A binder for the copper chaperone PCu(A)C from Vitreoscilla had to solve a problem of mixed chemistry. The site combined strands bearing methionines, aromatic rings and arginines with loops of mostly small residues. Nonpolar surface had to be covered without leaving charges or backbone groups stripped of water and lacking a partner.

The target sequence, possibly one domain of the protein, was: MLKKWMAAAVLVAISASAQAQVVADAAWSRMTAATAPTGVVFMQLHNTGKEADALVSATTPVAKKVELHNHIHDNGVMRMRQVAQIEVAAEGHVTLQPGGLHVMLMGLKQPLKLQQTFPLVLKYASGRSQTVTVTVNNGEGMVSTHQKNGAHSQNEHHNHH

The starting binder, a nanobody of 119 residues, was: QVKLQESGGGLVQPGGSLRLSCASSVPLDSGYVMGWYRQAPGKQRELVAGIDFSGSTLYADSVKGRFTISRDDAKNTVFLQMNSLTTEDTAVYYCNADDIFAPKRLIYWGQGTQVTVSS

Here is the predicted structure of the unmutated complex.
């Protein structure tokens, strides 16, 4: 009977170590113009555990609301779609990146400035939480363009006159 | 490829109202953050209001309570309702679209529409 009790204790220890399964890292954001109500966060999600988990929500002091979103392509137009969660399979990996899955920051309280950092609290379906530090950078492809009516083929040259 | 066309500018007396429109060549539920900016003579272009695909809004302090940004998804059109206008609101008003979520971020501008507030 003692041997069976020892096996139960080992299972409890394995379950406790499973509590640190999904880890987010490499969190970054794009700087915003003074004008944007909305920001974005990208990151890596790594699940080192034996069970799937999911990112279900997030909060941050820099925004009024945080949503999880994905892109879909529809006839050459990217469309935004809110998702309820971002599942990370057992021993899996998910990348949140421009043009794909992302964390949307709604109702920014102030513009996000280059090299600014801010906390983002992630909540998982398992009941775990993680706080990551997000770094604001300029991100690839930040381009200003002058338009009469729509985009020019050269997207980074002169401003309006 | 985004095309933006502003309309609805004109001459109005102080205390009056105008409604600006911005017709977009892309669906408003795209990943663009839409906005209105203005530039008065000899001034830098400044924020007026912004709206995202979910309807979240942001306003400059100088226009809060007087201006309202909105959208009509069926018409692919963003509006700026401007009430209680003053001479300080005289400017060229520009619509923009910011592709902040895209792999290569692009910011698109319309040609602008003149608003003149004078008696």
């Amino acid at each position: 009977m003692l041997k069976k009790w020892m096996a139960a204790a080992v299972l409890v220890a394995i379950s406790a170590s499973a509590q640190a399964q999904v880890v987010a890292d490499a969190a970054w954001s794009r700087m915003t113009a003074a004008t944007a109500p909305t920001g974005v966060v990208f990151m890596q999600l790594h699940n080192t555990g034996k069970e799937a988990d999911a990112l279900v929500s997030a909060t941050t002091p820099v925004a009024k609301k945080v949503e999880l979103h994905n892109h879909i392509h529809d006839n050459g137009v990217m469309r935004m779609r809110q998702v309820a969660q971002i599942e990370v399979a057992a021993e899996g990996h998910v990348t949140l990146q421009p043009g794909g899955l992302h964390v949307m920051l709604m109702g920014l309280k102030q513009p996000l400035k280059l090299q600014q950092t801010f906390p983002l609290v992630l909540k998982y379906a398992s009941g775990r939480s993680q706080t990551v530090t997000v770094t604001v950078n300029n991100g690839e492809g930040m381009v200003s363009t002058h338009q009469k009516n729509g985009a020019h083929s050269q997207n980074e040259h002169h401003n309006h006159h | 490829q985004v095309k933006l066309q502003e309309s609805g500018g004109g001459l109005v007396q102080p205390g009056g109202s105008l409604r600006l429109s911005c017709a977009s060549s892309v669906p408003l539920d795209s990943g663009y953050v839409m906005g209105w900016y203005r530039q008065a003579p000899g001034k830098q272009r400044e924020l007026v209001a912004g709206i995202d695909f979910s309807g979240s809004t942001l306003y400059a302090d100088s226009v809060k309570g007087r201006f309202t940004i909105s959208r009509d998804d069926a018409k692919n059109t963003v509006f700026l309702q401007m009430n209680s206008l003053t001479t300080e609101d005289t400017a060229v008003y520009y619509c923009n679209a910011d592709d902040i979520f895209a792999p290569k971020r692009l910011i698109y501008w319309g040609q602008g529409t003149q608003v003149t507030v004078s008696s």

Numbering ran sequentially along each chain, without an antibody scheme. All structures and binding outcomes here were in silico predictions, with designs judged by a model's score. Substitutions were made in the binder, and each round was compared with the parent, the best design up to that point.

Round 1 introduced D29S+R105P. In CDR1, D29 formed a salt bridge with target R79. In CDR3, R105 lay against target R30 and M142 and hydrogen-bonded to the backbone of target M31. The variant was far inferior by the score, and the model could not place it reliably. Losing the salt bridge or constraining the loop with proline might each have been responsible.

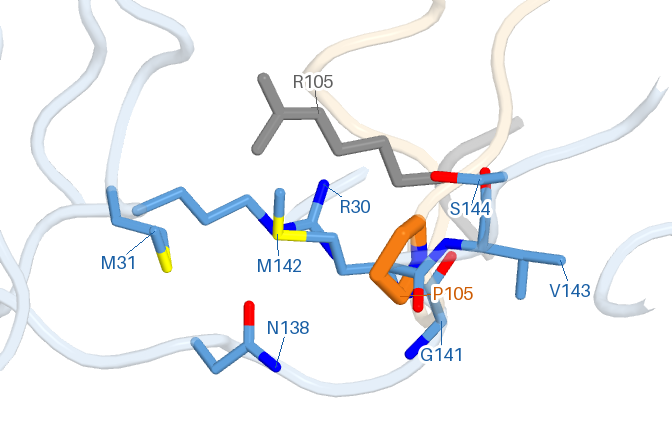
R105P overlaid on the earlier pose near target R30, M31 and M142, with the old side chain gray, the new one orange and target residues blue. Throughout, dashed lines are the polar contacts of just the one model drawn; the text counts only contacts that most of the models share.

Round 2 reversed the charges of the same salt-bridging aspartate and hydrogen-bonding arginine with D29R+R105D. This was expected to reduce affinity. R29 put a positive charge beside target R79, and D105 kept no stable contact. The pose shifted, and binder D98 gained a salt bridge with target R30, but repulsion and lost packing plausibly outweighed it.

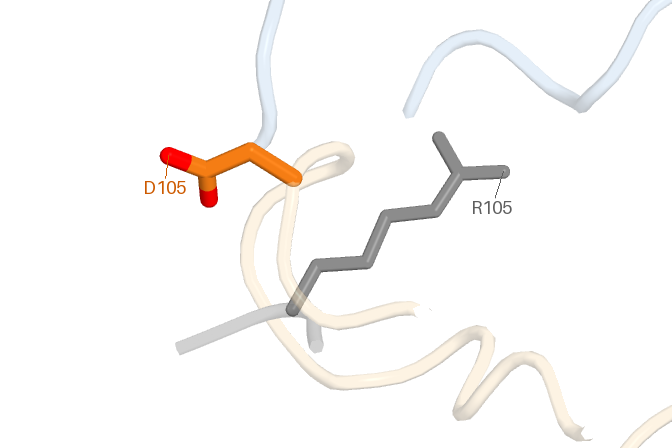
R105D with the old binder overlaid on the new pose, where no target residue was near enough to draw.

Round 3 tested S56H+Y108D at the margins. S56 in CDR2 only grazed target P37, M106 and G107, while Y108 in CDR3 brushed target T145. The pair underperformed in silico and gave no dependable pose. Such faint original contacts did not explain the loss.

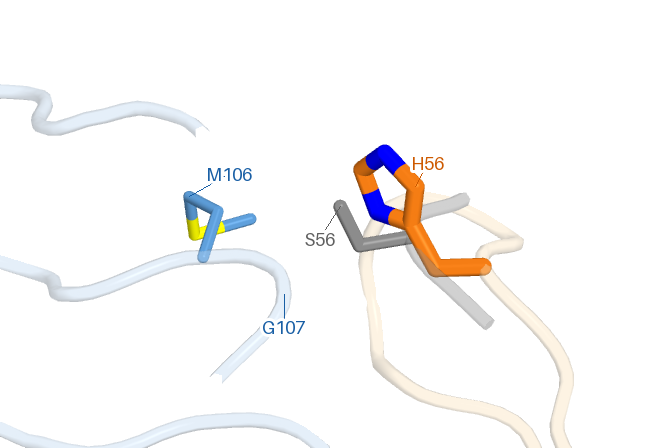
S56H beside target M106 and G107.

Round 4 combined P27L+R105L. P27 in CDR1 scarcely reached target V77, and R105 still contacted target R30, M31 and M142. The variant was superior by the score and became the parent. In a shifted pose, L27 packed against target V77, while L105 met target R30, M31 and A33 and made a backbone hydrogen bond to target N138. Leucine probably suited these nonpolar surfaces and avoided placing one arginine beside another, although neither substitution could be credited alone.

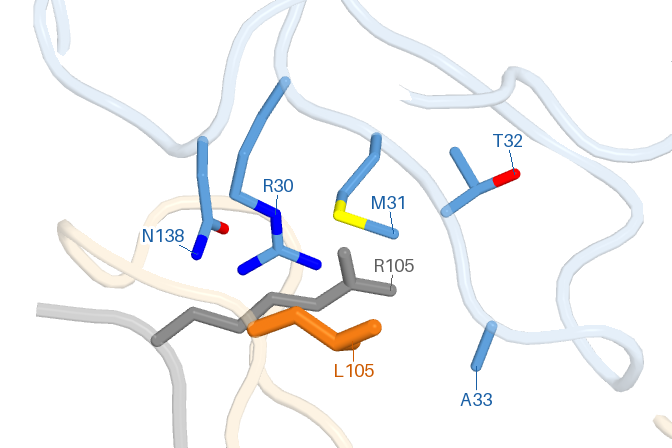
R105L with the old binder overlaid on the new pose, among target R30, M31, A33 and N138.

Round 5 made S56R, replacing a serine that now rested on target P37. Predicted affinity was essentially unchanged, and serine stayed. Arginine kept that contact and also reached target M106, suggesting that extra contact at this edge was worth little.

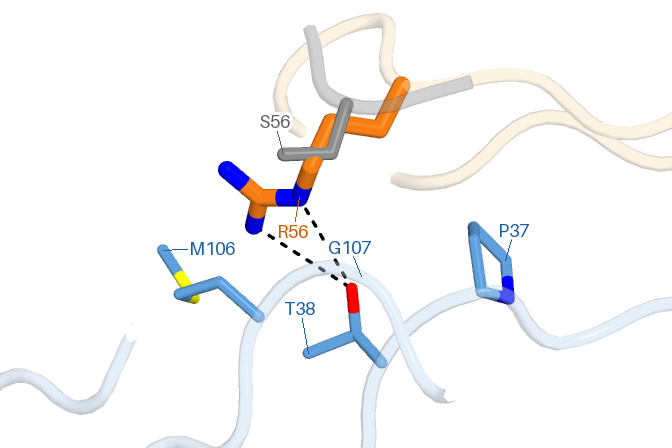
S56R near target P37 and M106.

In round 6, P103I replaced a CDR3 proline whose backbone hydrogen-bonded to that of target G139. The result was inferior by the score. Isoleucine packed against target G139 and M142, but the backbone bond disappeared, as did the contacts of binder K104 and L105 with target N138. A side chain branched so close to the backbone may have disturbed the loop's fit.

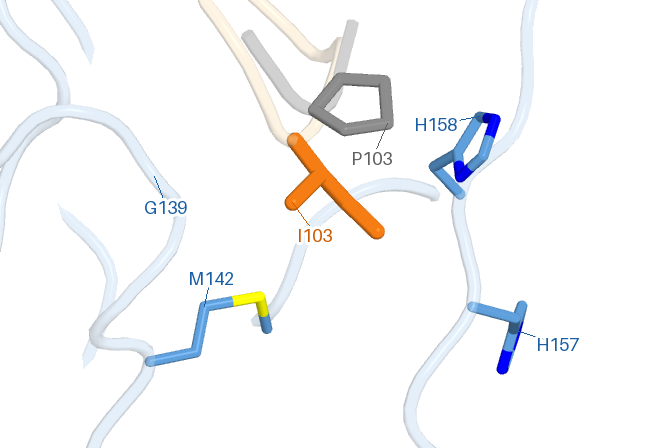
P103I near target G139 and M142.

Round 7 examined L58R in CDR2, where leucine lay across target T35, A36 and P37. The substitution was expected to enhance affinity and was carried forward. Arginine hydrogen-bonded to the backbone of target A36 and L108. Loops often leave carbonyl oxygens exposed, and a long side chain with several donors could plausibly bridge two such segments.

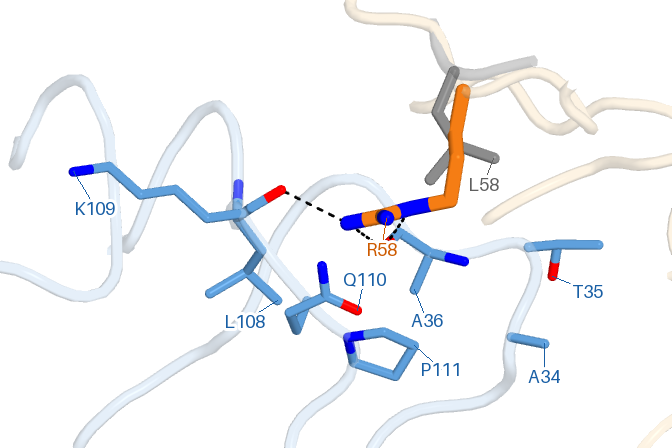
L58R beside target T35, A36 and L108.

Round 8 tried R58N, replacing the arginine that linked target A36 and L108. It underperformed in silico by a wide margin. Asparagine bonded to the backbone of target T35 and touched target P37, while binder V33 and S56 lost their respective contacts with those residues. Polarity alone seemed insufficient without arginine's reach or charge.

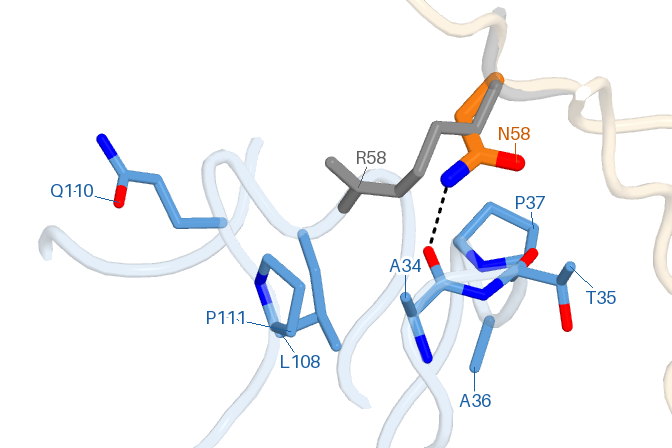
R58N beside target T35, A36, P37 and L108.

Round 9 turned to F53P, at a CDR2 phenylalanine covering target M80 and M104. A reduction in affinity was predicted. Proline retained only the contact with target M80. Flexible methionine side chains pack well against aromatic faces, and the small proline ring probably covered too little of this patch.

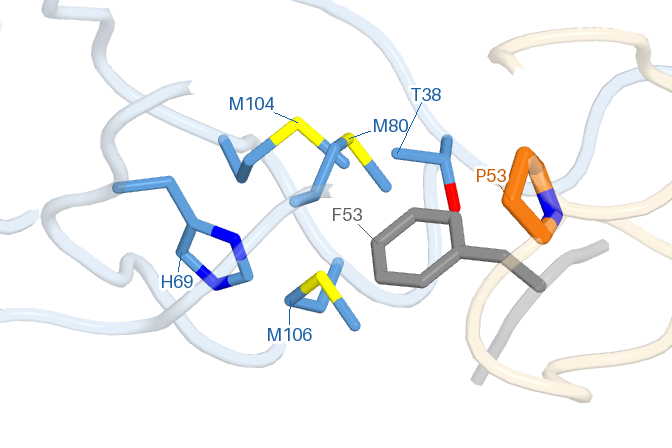
F53P near target M80 and M104.

Round 10 paired G35Y+D52P. G35 in CDR1 lightly touched target T35, and D52 in CDR2 lay against target P37 while hydrogen-bonding to target T38. The variant was far inferior by the score, with no reliable pose. Tyrosine may have crowded the space glycine left, and proline could not reproduce the aspartate's hydrogen bond, but the effects were not separable.

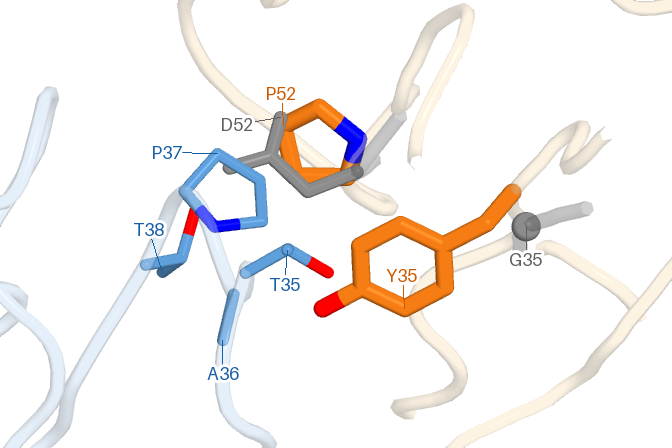
G35Y+D52P along target T35, A36, P37 and T38.

Round 11 made K104R in CDR3, where lysine touched target N138 and used its backbone to bond to target R30. The score hardly moved, so lysine remained. Arginine preserved both interactions, as was reasonable for another long cation on the same backbone.

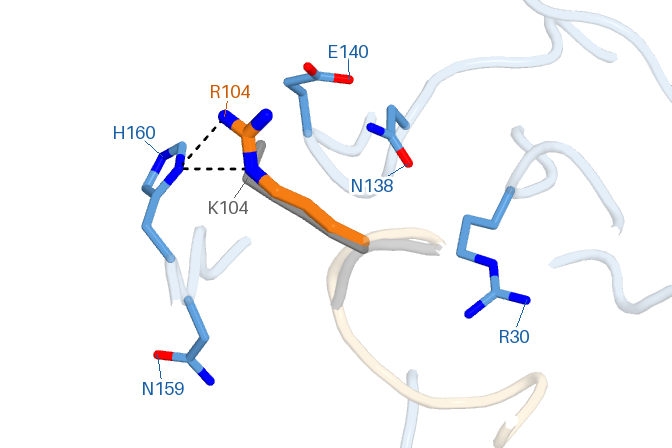
K104R near target R30 and N138.

Round 12 tested P103L, again replacing the proline whose backbone paired with target G139. This variant outperformed the parent in silico and took its place. Leucine kept the backbone bond and added packing against target W28. Binder K104 gained contact with target G139, although binder L105 lost target T32. Branching one carbon farther out than isoleucine apparently let leucine reach the tryptophan without upsetting the loop.

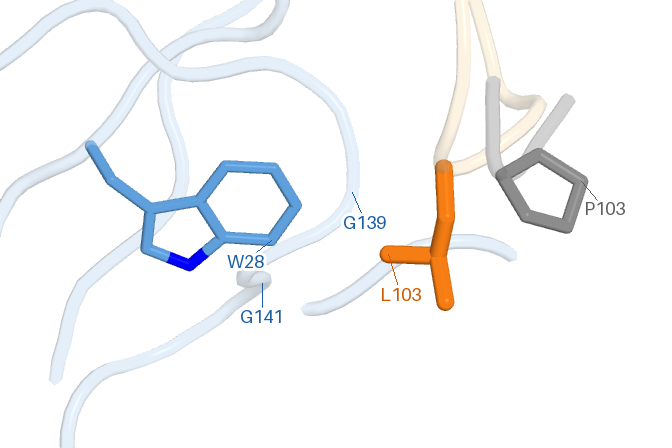
P103L beside target W28, G139 and G141.

Round 13 introduced D52N+R58Y, altering the CDR2 residues that hydrogen-bonded to target T38 and to the backbone of target A36 and L108. Affinity was expected to fall sharply, and no trustworthy pose emerged. Tyrosine was unlikely to reproduce arginine's bridge, but the cost of neutralizing D52 remained unknown.

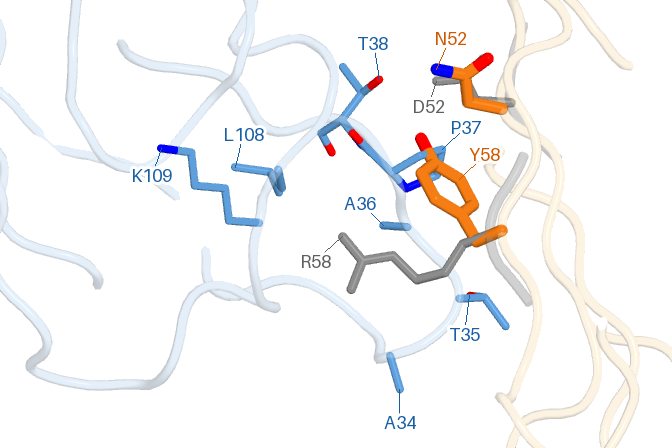
D52N+R58Y overlaid on the earlier pose near target A36, T38 and L108.

Round 14 made L105A, shortening the leucine that contacted target R30, M31 and A33 and bonded through its backbone to target N138. The design was far inferior by the score. Alanine merely grazed target R30 and N138, and binder K104 lost target G139, although binder L103 gained target P98. This single substitution suggested that leucine's bulk both covered the surface and held the neighboring backbone in place.

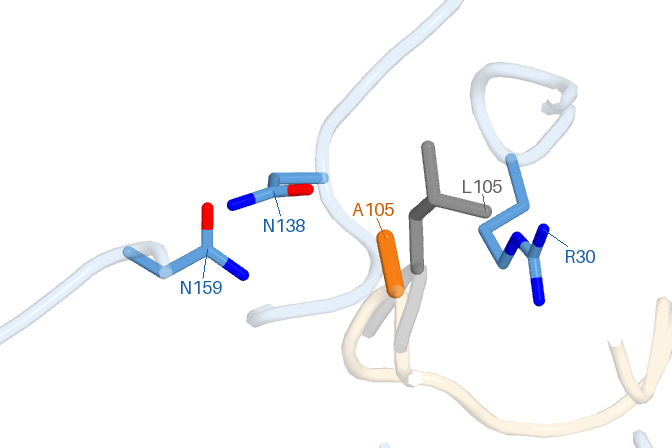
L105A with the old binder overlaid on the new pose, near target R30 and N138.

Round 15 applied R58L, exchanging the arginine bonded to target A36 and L108 for the original residue. The model predicted a large loss of affinity. Leucine again lay across target T35, A36 and P37 but supplied neither hydrogen bond. In CDR3, L103 also lost target W28 and K104 lost target G139, hinting that the CDR2 anchor helped seat the whole binder.

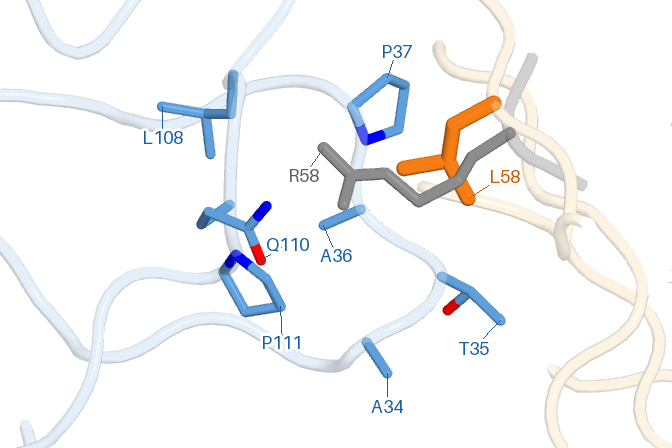
R58L beside target T35, A36, P37 and L108.

Round 16 combined L103P+L105F. L103 contacted target W28 and G139, and L105 contacted target R30, M31, A33 and N138. The pair greatly underperformed in silico. Phenylalanine kept its predecessor's contacts and added target T32, but proline only skimmed the target loop around G139. Binder A102 and K104 both lost their backbone bonds to target R30. Disruption of that network was a likely cause, though it could not be assigned to either substitution.

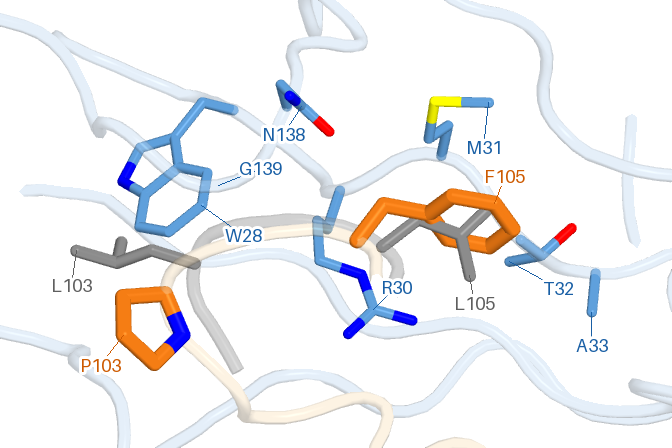
L103P+L105F among target W28, R30, M31, A33 and G139.

Round 17 tested S56D at the serine resting on target P37. The variant was level with the parent by the score and was not retained. Aspartate kept the same contact. Since arginine had also made little difference, this position appeared indifferent to charge.

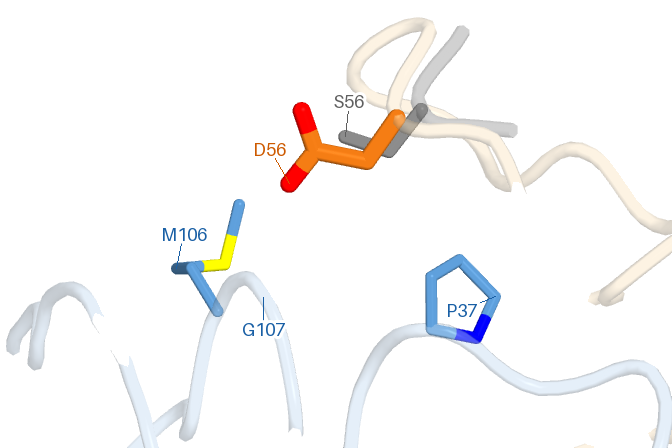
S56D near target P37, M106 and G107.

The best design overall was the one from round 12, carrying P27L+L58R+P103L+R105L. It was far superior to the starting binder by the score, and its interface was modelled with confidence.

Its sequence was: QVKLQESGGGLVQPGGSLRLSCASSVLLDSGYVMGWYRQAPGKQRELVAGIDFSGSTRYADSVKGRFTISRDDAKNTVFLQMNSLTTEDTAVYYCNADDIFALKLLIYWGQGTQVTVSS

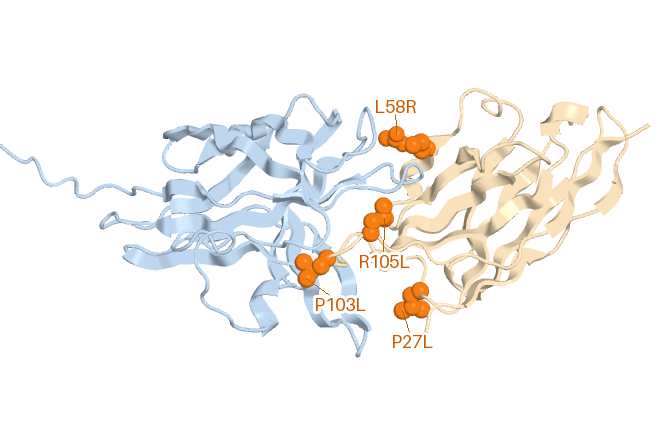
The whole final complex, with the target pale blue, the binder pale orange and side chains differing from the start as orange spheres.

Taken together, the predictions favored a binder anchored through CDR2 and CDR3. In CDR2, position 58 called for arginine, long enough to bond to the backbone of target A36 and L108, and position 53 for a broad nonpolar side chain such as phenylalanine over target M80 and M104. In CDR3, leucine was preferred at 103 against target W28 and at 105 against target R30, M31 and A33, with the surrounding backbone bonded to target R30, N138 and G139.

Other modelled contacts were less well tested. Binder F101, lying among target V40, F42, H71, M80 and H102, was never varied, nor was binder D98, which paired with target R30. Binder D29, opposite target R79, and binder D52, bonded to target T38, were changed only in double substitutions that fared poorly. L27 was never isolated and was not among the final design's main contacts.

Binder positions 56 and 104 tolerated the single substitutions tried. The predictions argued against asparagine or leucine at 58, proline at 53, isoleucine at 103 and alanine at 105, and less directly against a positive charge facing target R79. Added contacts tended to be favored only when the backbone hydrogen bonds around them survived.